The target is an S-adenosylmethionine-dependent methyltransferase from Alphaproteobacteria, or possibly one domain of it: MTHVLTVIGKVCPTEHGFEIRIDEAFRQGLTGLEQFSHAFVLWLADRTDAPGTVPLTCPAPYTSSDQGVGVFASRSPDRPNPICFSAIAITGVDLKIGSITTPYIDTLPETPVIDIKPYFPASDLVSTAHIPAHFSHWPMSYEESALFDWSAEFR

The starting binder is an antibody Fv: VH: EVQLVQSGAEVKKPGESLKISCKGSGYILRGEMFGWVRQMPGKGLEWMGLIYPYASTTEYSPSFQGQVTISADKSITTAYLQWSSLKASDTAMYYCAREGGPLFGAFVSWGQGTLVTVSS VL: DIVMTQTPLSSPVTLGQPASISCRSSQSLQLNKKFTLLSWLQQRPGQPPRLLIYEVSNRLSGVPDRFSGSGAGTDFTLKISRVEAEDVGVYYCMQNLESPHTFGGGTKVEIK

This is the structural model for those sequences.
Amino acid sequence: MTHVLTVIGKVCPTEHGFEIRIDEAFRQGLTGLEQFSHAFVLWLADRTDAPGTVPLTCPAPYTSSDQGVGVFASRSPDRPNPICFSAIAITGVDLKIGSITTPYIDTLPETPVIDIKPYFPASDLVSTAHIPAHFSHWPMSYEESALFDWSAEFR
Amino acid sequence: EVQLVQSGAEVKKPGESLKISCKGSGYILRGEMFGWVRQMPGKGLEWMGLIYPYASTTEYSPSFQGQVTISADKSITTAYLQWSSLKASDTAMYYCAREGGPLFGAFVSWGQGTLVTVSS
Amino acid sequence: DIVMTQTPLSSPVTLGQPASISCRSSQSLQLNKKFTLLSWLQQRPGQPPRLLIYEVSNRLSGVPDRFSGSGAGTDFTLKISRVEAEDVGVYYCMQNLESPHTFGGGTKVEIK
Repeated sequence: MTHVLTVIGKVCPTEHGFEIRIDEAFRQGLTGLEQFSHAFVLWLADRTDAPGTVPLTCPAPYTSSDQGVGVFASRSPDRPNPICFSAIAITGVDLKIGSITTPYIDTLPETPVIDIKPYFPASDLVSTAHIPAHFSHWPMSYEESALFDWSAEFR
Repeated sequence: EVQLVQSGAEVKKPGESLKISCKGSGYILRGEMFGWVRQMPGKGLEWMGLIYPYASTTEYSPSFQGQVTISADKSITTAYLQWSSLKASDTAMYYCAREGGPLFGAFVSWGQGTLVTVSS
Repeated sequence: DIVMTQTPLSSPVTLGQPASISCRSSQSLQLNKKFTLLSWLQQRPGQPPRLLIYEVSNRLSGVPDRFSGSGAGTDFTLKISRVEAEDVGVYYCMQNLESPHTFGGGTKVEIK
């Protein structure tokens, strides 16, 4: 069974950061979002017309481990549904033009956006979270990730 | 830690052109923005402008608009600061700095600086 | 342009004693009533600047807890609870709310 997702907007770089521009039909959905400091943006990775079976495992994707991983134990966009998400700080919301502004989102320009969800600490902050030991050197927060050198972490 | 490596010190005469560089080491630069900051001898810090290399968008402080050119390599790993005609008053230390997106654009990484000396 | 005014210009301090640096902006640094875009930088002698604190009070990882930032609106303070020899240098506040981004004039902290 196939389900259809609707693209609701796109990511646009600006001189002062990024804008997520929401299509007119969906702009009313932004009501109240300005009251949150952070949100998750769900977006679609790399929309090529390359049909075929997507592998369910990846051999040793991290330099910190020789182990292969399943796609669901990773955030690789090379997966059955290439749905990715990024946390953003919300610096502004303009309902009239469907604009959400943020200083940073790790996407390409024109990346299609399919959903936005506000960050709720009650649901989204897991203070006792544990990840595999070979990631123990990775940052433990969104803010600390800005200081970390990611260039040597992936194969 | 992300390192920013700037080109070496320069000694120039008034009227000469100059292009200095700032290279980020070994990371993906999507969404990264770079600023240039001047520090005249014995003085404080002055923001000169900013570039988003992937989109080739720039912003200049009004004090530097038309005085310098900020640009970037399409590989998005190197930013540049350029003068078409140097003046003695351009003698200063020039820093590049990287914005930390999750930190609201605060400058989280700084290059070592490029000393530019302009004298006859 | 937002003018950033730092006081004092020089802060000689006895080793182990506190230091307090004031920064005042010509207008509020608040963005959309949610964020305040004020940072503190340290520049040790002969070195490039280094970010200590962002958004008024958030210390970067690796910055000693003797550094603290506070303030609201237009008035901000950086405190060093017990000055150590390695804290010698010039401290700058910076706003990145509006272009051009602007720095305070700097406060030199030195051991007397």

Binder residues carry HC or LC for the heavy or light chain, and residues without a prefix belong to the target. Numbering runs sequentially along each chain and follows no antibody scheme. All structures and binding outcomes here are computed, not measured.

The site is a broad surface made largely of loops. In the starting complex, CDR-H2 lies against P13, H16 and F18, while CDR-H1 reaches L108 and S151. CDR-H3 spans A89, Y104 and the helix from Y142 to L147, which the light chain also touches. CDR-L1 makes hydrogen bonds to the target backbone at E34, F36, I90 and T91.

Introducing HC V108F into the starting design is predicted to lower binding sharply. The valine, in CDR-H3, rests against L147 on the target helix. With phenylalanine there, the Fv cannot be placed reliably on the target, so there are no contacts from which to read a cause. The starting design stays.

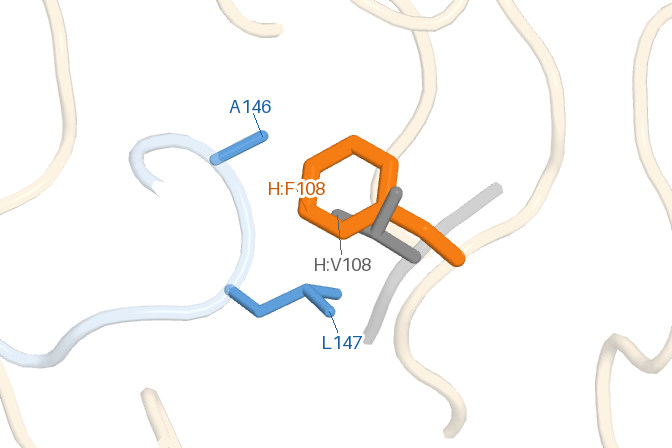
HC V108F beside A146 and L147, with the old side chain in gray, the new one in orange and target residues in blue. In every panel, a dashed line is a polar contact in that particular model; the text counts only contacts that most of the models share.

With HC G31Y in place, predicted binding stays about level. This CDR-H1 glycine only grazes F18 and Y104. The tyrosine reaches T107, but the neighbouring HC R30 comes away from L108, so the variant seems to trade one contact for another. The change is not kept.

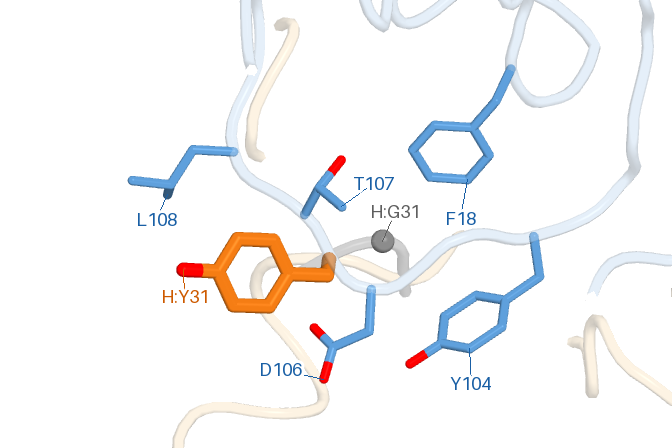
HC G31Y with target residues F18, Y104, D106, T107 and L108.

The thing to know about HC G31R together with LC N32I is that the pair greatly weakens the modelled interaction. No dependable bound arrangement emerges. LC N32, in CDR-L1, normally hydrogen-bonds to the backbone of T91, which an isoleucine side chain cannot do. Since HC position 31 has room for tyrosine, I suspect the light-chain change, although arginine brings a charge and may have a cost of its own. Neither is kept.

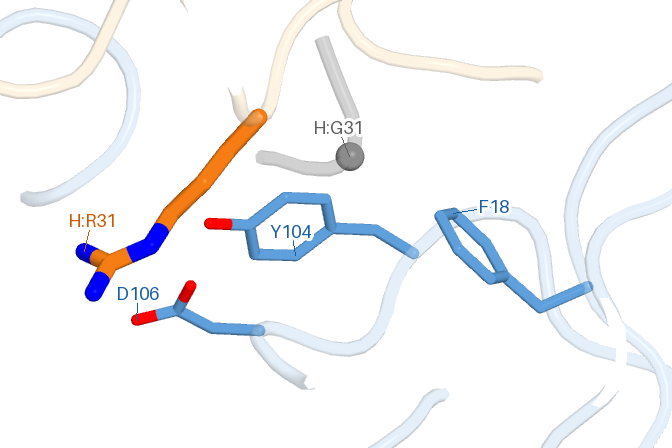
HC G31R near F18, Y104 and D106, with the variant laid onto the earlier design's pose.

Consider LC K34F with LC S99Y. Relative to the starting design, predicted affinity is raised. The CDR-L1 lysine donates hydrogen bonds to the backbone of E34, F36 and I90, and the phenylalanine exchanges these for packing along Q35, F36 and S37. In CDR-L3, the serine hardly reaches H16, whereas the tyrosine lies against it.

The heavy chain adjusts too. HC F104 picks up T91, HC Y52 leaves F18 and bonds to the G17 backbone, and HC E59 loses its hydrogen bond to H16 and sits near the like-charged E15. The two new rings plausibly bury enough surface to outweigh the polar losses, though this variant cannot divide the credit between them. Both are carried forward in what is now the best design so far.

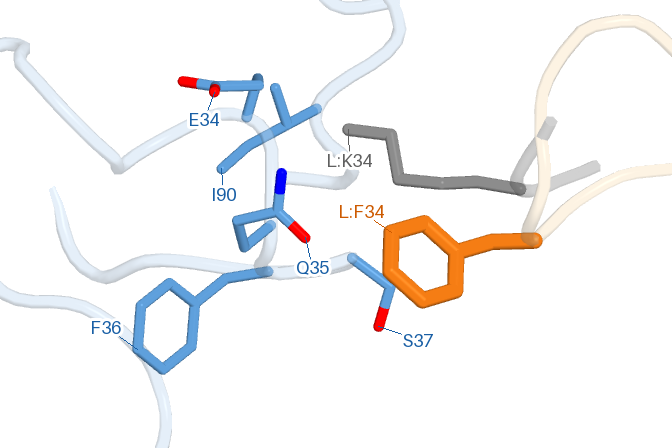
LC K34F with target residues E34, Q35, F36, S37 and I90.

Following HC P102L, the complex shows essentially unchanged binding in the prediction. The CDR-H3 proline sits against Y104, Y142 and A146, and leucine keeps those partners while adding S145. Either nonpolar side chain apparently covers this partly aromatic patch well enough, and the proline stays.

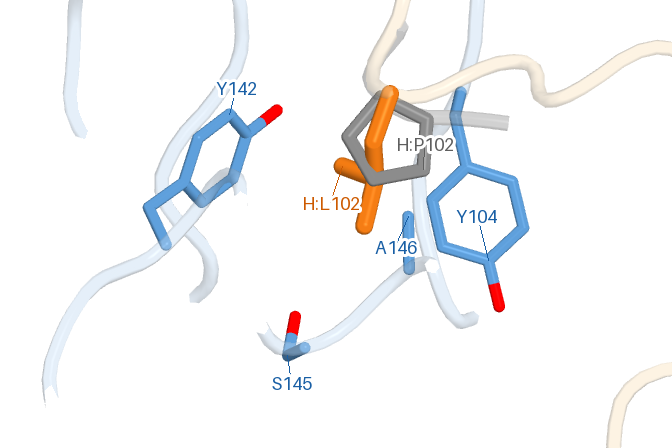
HC P102L with target residues Y104, Y142, S145 and A146.

Think of LC F34I as a large downgrade to predicted binding. Isoleucine still touches F36 and S37 but misses Q35. The losses spread, with LC F35 leaving A89 and HC F104 leaving P103. Being hydrophobic is evidently not enough here. My reading is that a short, β-branched side chain offers neither the ring's reach and flat face nor the lysine's hydrogen bonds. The phenylalanine stays.

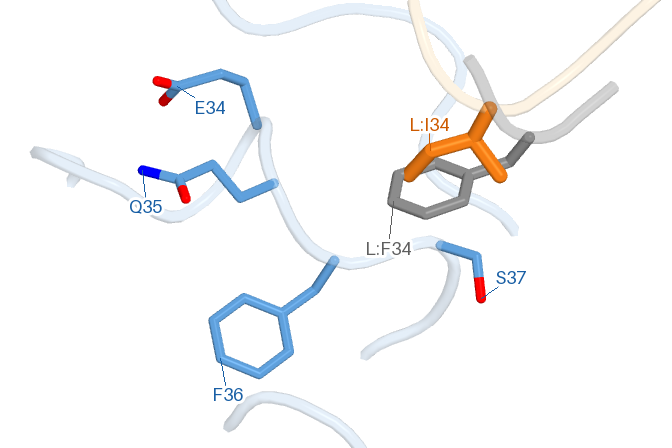
LC F34I beside the target stretch from E34 to S37.

Introducing LC Y99F is expected to leave binding intact. Both rings lie against H16, and the only chemical difference is the hydroxyl. Whatever this position contributes therefore seems to come from the ring, a natural partner for a histidine. The best design so far keeps its tyrosine.

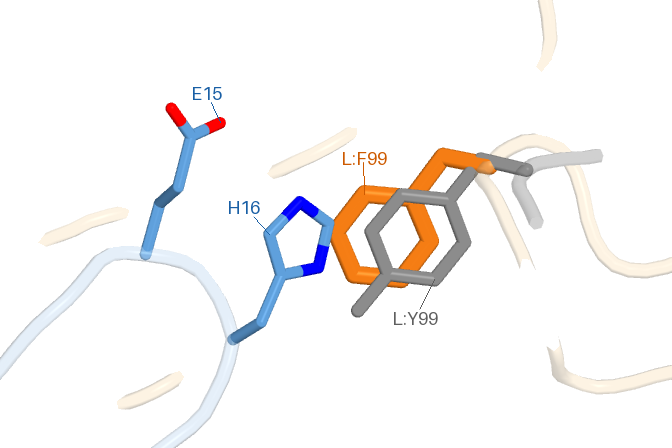
LC Y99F with target residues E15 and H16.

With HC A55D and LC Y99S in place, computed binding falls. Returning to serine all but removes that position's contact with H16. In CDR-H2, the alanine only brushes T14, the aspartate finds no lasting partner, and HC Y52 loses both its packing and its hydrogen bond at G17. The missing ring is a likely cause, but a new carboxylate near the loop bearing E15 could also hurt. Both changes are dropped.

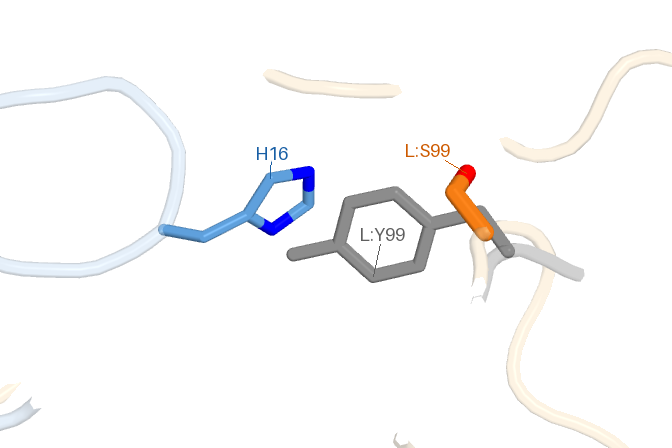
LC Y99S beside target residue H16.

The thing to know about HC F104V is that it leaves the predicted strength of the interaction about where it is. The CDR-H3 phenylalanine covers A89, T91 and P103, all of which valine scarcely reaches. HC V108 also loses L147, and LC F35 loses A89. The contacts do not explain why this costs so little, and they caution against assuming that a well-packed ring is essential. The change is not carried forward.

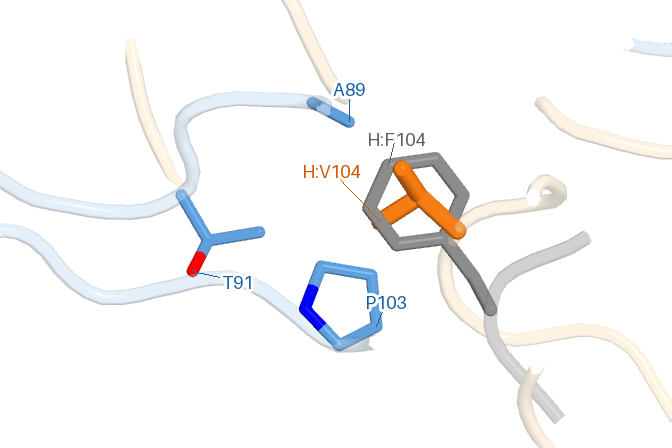
HC F104V with target residues A89, T91 and P103.

Consider HC V108F again, now alongside LC F34 and LC Y99. Relative to the best design so far, modelled affinity is raised. Where valine touches only L147, the ring covers A146 as well, a good match for the nonpolar end of the helix. Farther away, HC A55 meets E15, HC T57 meets H16, and HC E59 no longer crowds the charge of E15. HC R30 trades L108 for a hydrogen bond to the T107 backbone, while HC Y52 gives up its bond to G17.

The same change fares very badly in the starting design, so its effect depends on the background. Perhaps the light-chain rings settle the Fv in a position that accommodates the larger side chain. This variant becomes the best design so far.

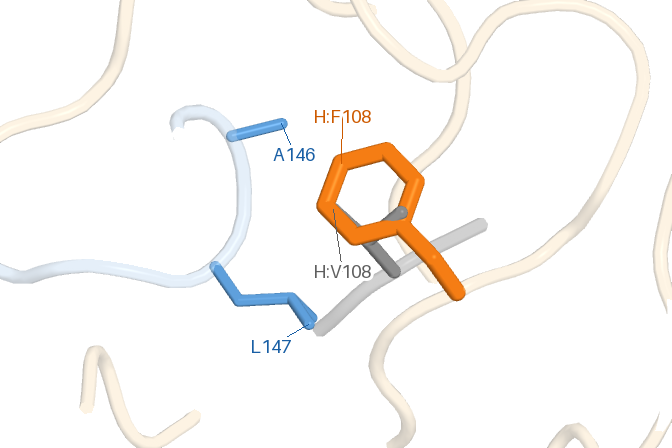
HC V108F with target residues A146 and L147.

Following HC T57Y and LC Y99I, the complex is predicted to bind much less well. The CDR-H2 threonine bonds to the E15 backbone and touches E15 and H16. Tyrosine keeps the bond but exchanges H16 for T14, and the light-chain isoleucine moves from H16 to E15. CDR-H1 also rearranges: HC Y27 loses its bond to D149, HC L29 leaves Y104, and HC R30 swaps its T107 bond for packing along D106 to L108. Both changed positions abandon H16, which may be the common problem, and neither change is kept.

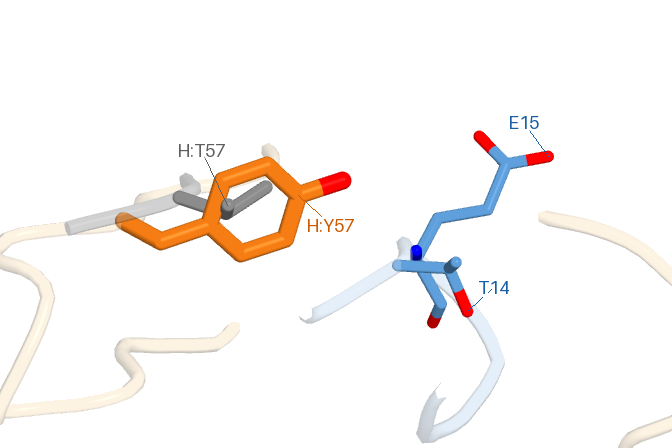
HC T57Y near T14 and E15, with the old binder laid onto the new pose.

Think of HC E59S with LC S61R as a downgrade to computed binding. The CDR-L2 arginine forms a salt bridge with E144, replacing a hydrogen bond from the serine's backbone, and LC N32 gains a bond to the I90 backbone. In CDR-H2, however, the glutamate's packing and hydrogen bond with H16 give way to a serine bond with E15. HC T57 also leaves H16, HC A55 leaves E15, and HC R30 loses its T107 bond. Surface salt bridges often yield little because both charges are already well solvated, so this one may not repay the disturbance around H16. The pair is set aside.

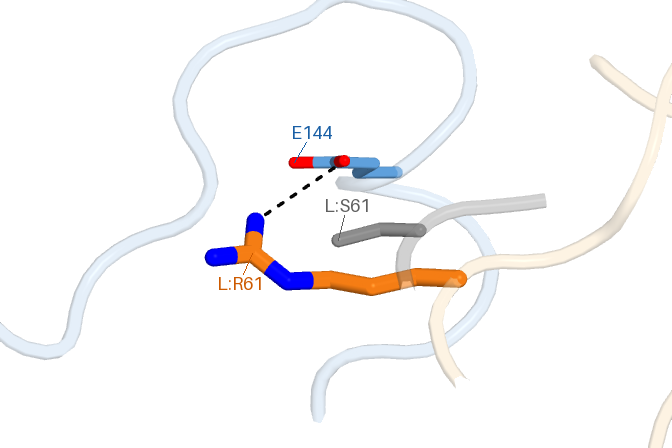
LC S61R beside target residue E144.

Introducing LC N32L is predicted to lower binding severely, and the variant has no trustworthy placement on the target. Leucine is close to asparagine in size and shape but lacks the amide, which points to the hydrogen bond with the T91 backbone as the important loss. This single change also supports the earlier suspicion of LC N32I. The asparagine stays.

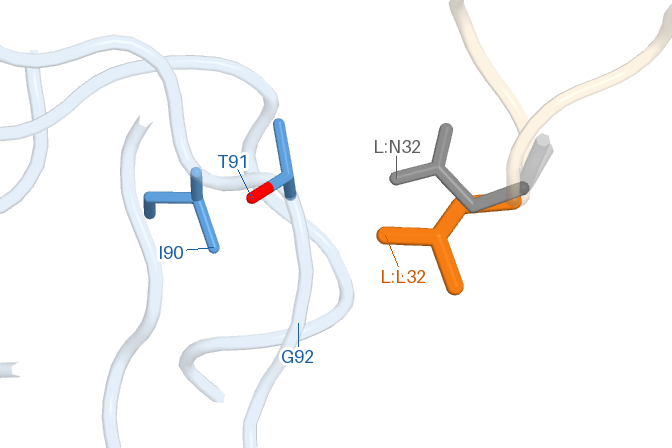
LC N32L with target residues I90, T91 and G92.

With HC T57S and HC F108T in place, modelled binding falls. HC S57 retains a hydroxyl yet holds neither E15 nor H16, suggesting that threonine's methyl helps seat the side chain. HC T108 reaches L147 but not A146, much as valine does. Among other shifts, HC V2 leaves D149, and HC Y52 loses E15 while bonding to the G17 backbone. Contact thins at two separate patches, so the blame cannot be apportioned, and both changes are dropped.

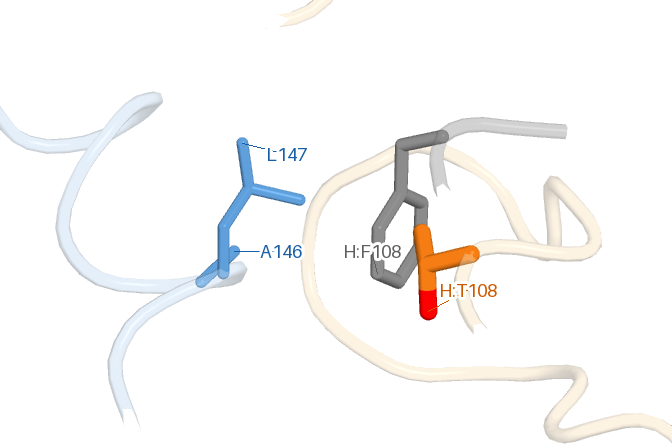
HC F108T with target residues A146 and L147.

The thing to know about HC A55V with HC P102N is that together they greatly weaken the predicted interaction. Valine touches P13 where alanine touches E15, and HC Y52 comes off H16 and G17. The asparagine keeps most of the proline's partners and bonds to the Y142 backbone, but loses E143. HC Y27 also loses its bond to D149. Since leucine is tolerated at HC position 102, the cost of burying a polar amide is a likelier explanation than a strict need for proline, though the disturbance in CDR-H2 could matter as much. Neither change is kept.

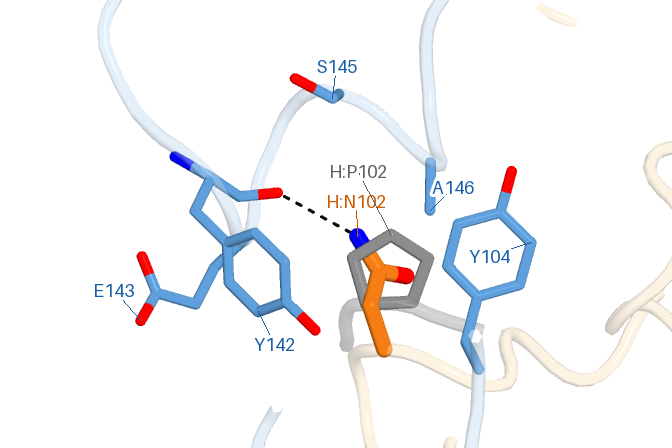
HC P102N with target residues Y104, Y142, E143, S145 and A146.

Consider HC G101Q. Relative to the best design so far, expected affinity is much lower. This CDR-H3 glycine only skims P103 and Y104. Glutamine makes real contact with Y104, but HC R30 loses its salt bridge to D106, HC A55 leaves E15, and HC Y52 shifts from H16 toward T14. I infer that there is little room here, and that fitting the side chain displaces the other heavy-chain loops. The glycine stays.

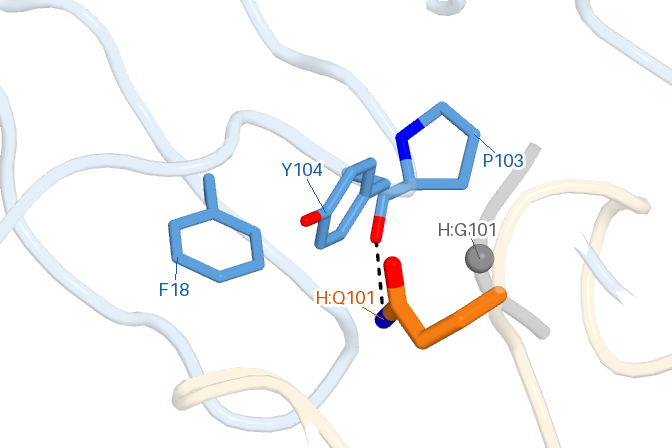
HC G101Q with target residues F18, P103 and Y104.

The best design overall carries HC V108F, LC K34F and LC S99Y, and is predicted to bind far better than the start: VH: EVQLVQSGAEVKKPGESLKISCKGSGYILRGEMFGWVRQMPGKGLEWMGLIYPYASTTEYSPSFQGQVTISADKSITTAYLQWSSLKASDTAMYYCAREGGPLFGAFFSWGQGTLVTVSS VL: DIVMTQTPLSSPVTLGQPASISCRSSQSLQLNKFFTLLSWLQQRPGQPPRLLIYEVSNRLSGVPDRFSGSGAGTDFTLKISRVEAEDVGVYYCMQNLEYPHTFGGGTKVEIK

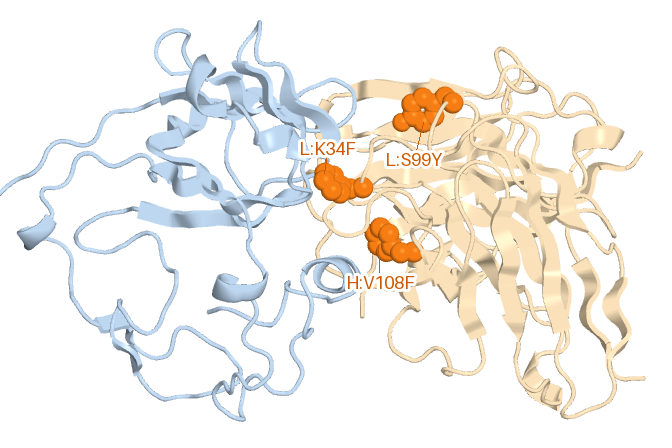
The whole final complex, with the target in pale blue, the binder in pale orange and the side chains that differ from the start as orange spheres.

For this target, the predictions favor aromatic rings at three separate patches: LC F34 along Q35 to S37, tyrosine or phenylalanine at LC position 99 against H16, and HC F108 over A146 and L147. That last ring helps only in the background containing the other two. The predictions also favor keeping the amide of LC N32 on the T91 backbone and a glycine at HC position 101. HC T57 and HC E59 around H16, and a nonpolar proline or leucine at HC position 102, look worth keeping too, although the evidence against their replacements comes from paired changes.

The changes to avoid, by these predictions, are aliphatic replacements for LC N32, isoleucine at LC position 34, glutamine at HC position 101, and combinations that draw the binder away from H16. Tyrosine at HC position 31 and valine at HC position 104 make little difference. A new contact is worth having only if it outweighs what the rest of the interface gives up to make room for it.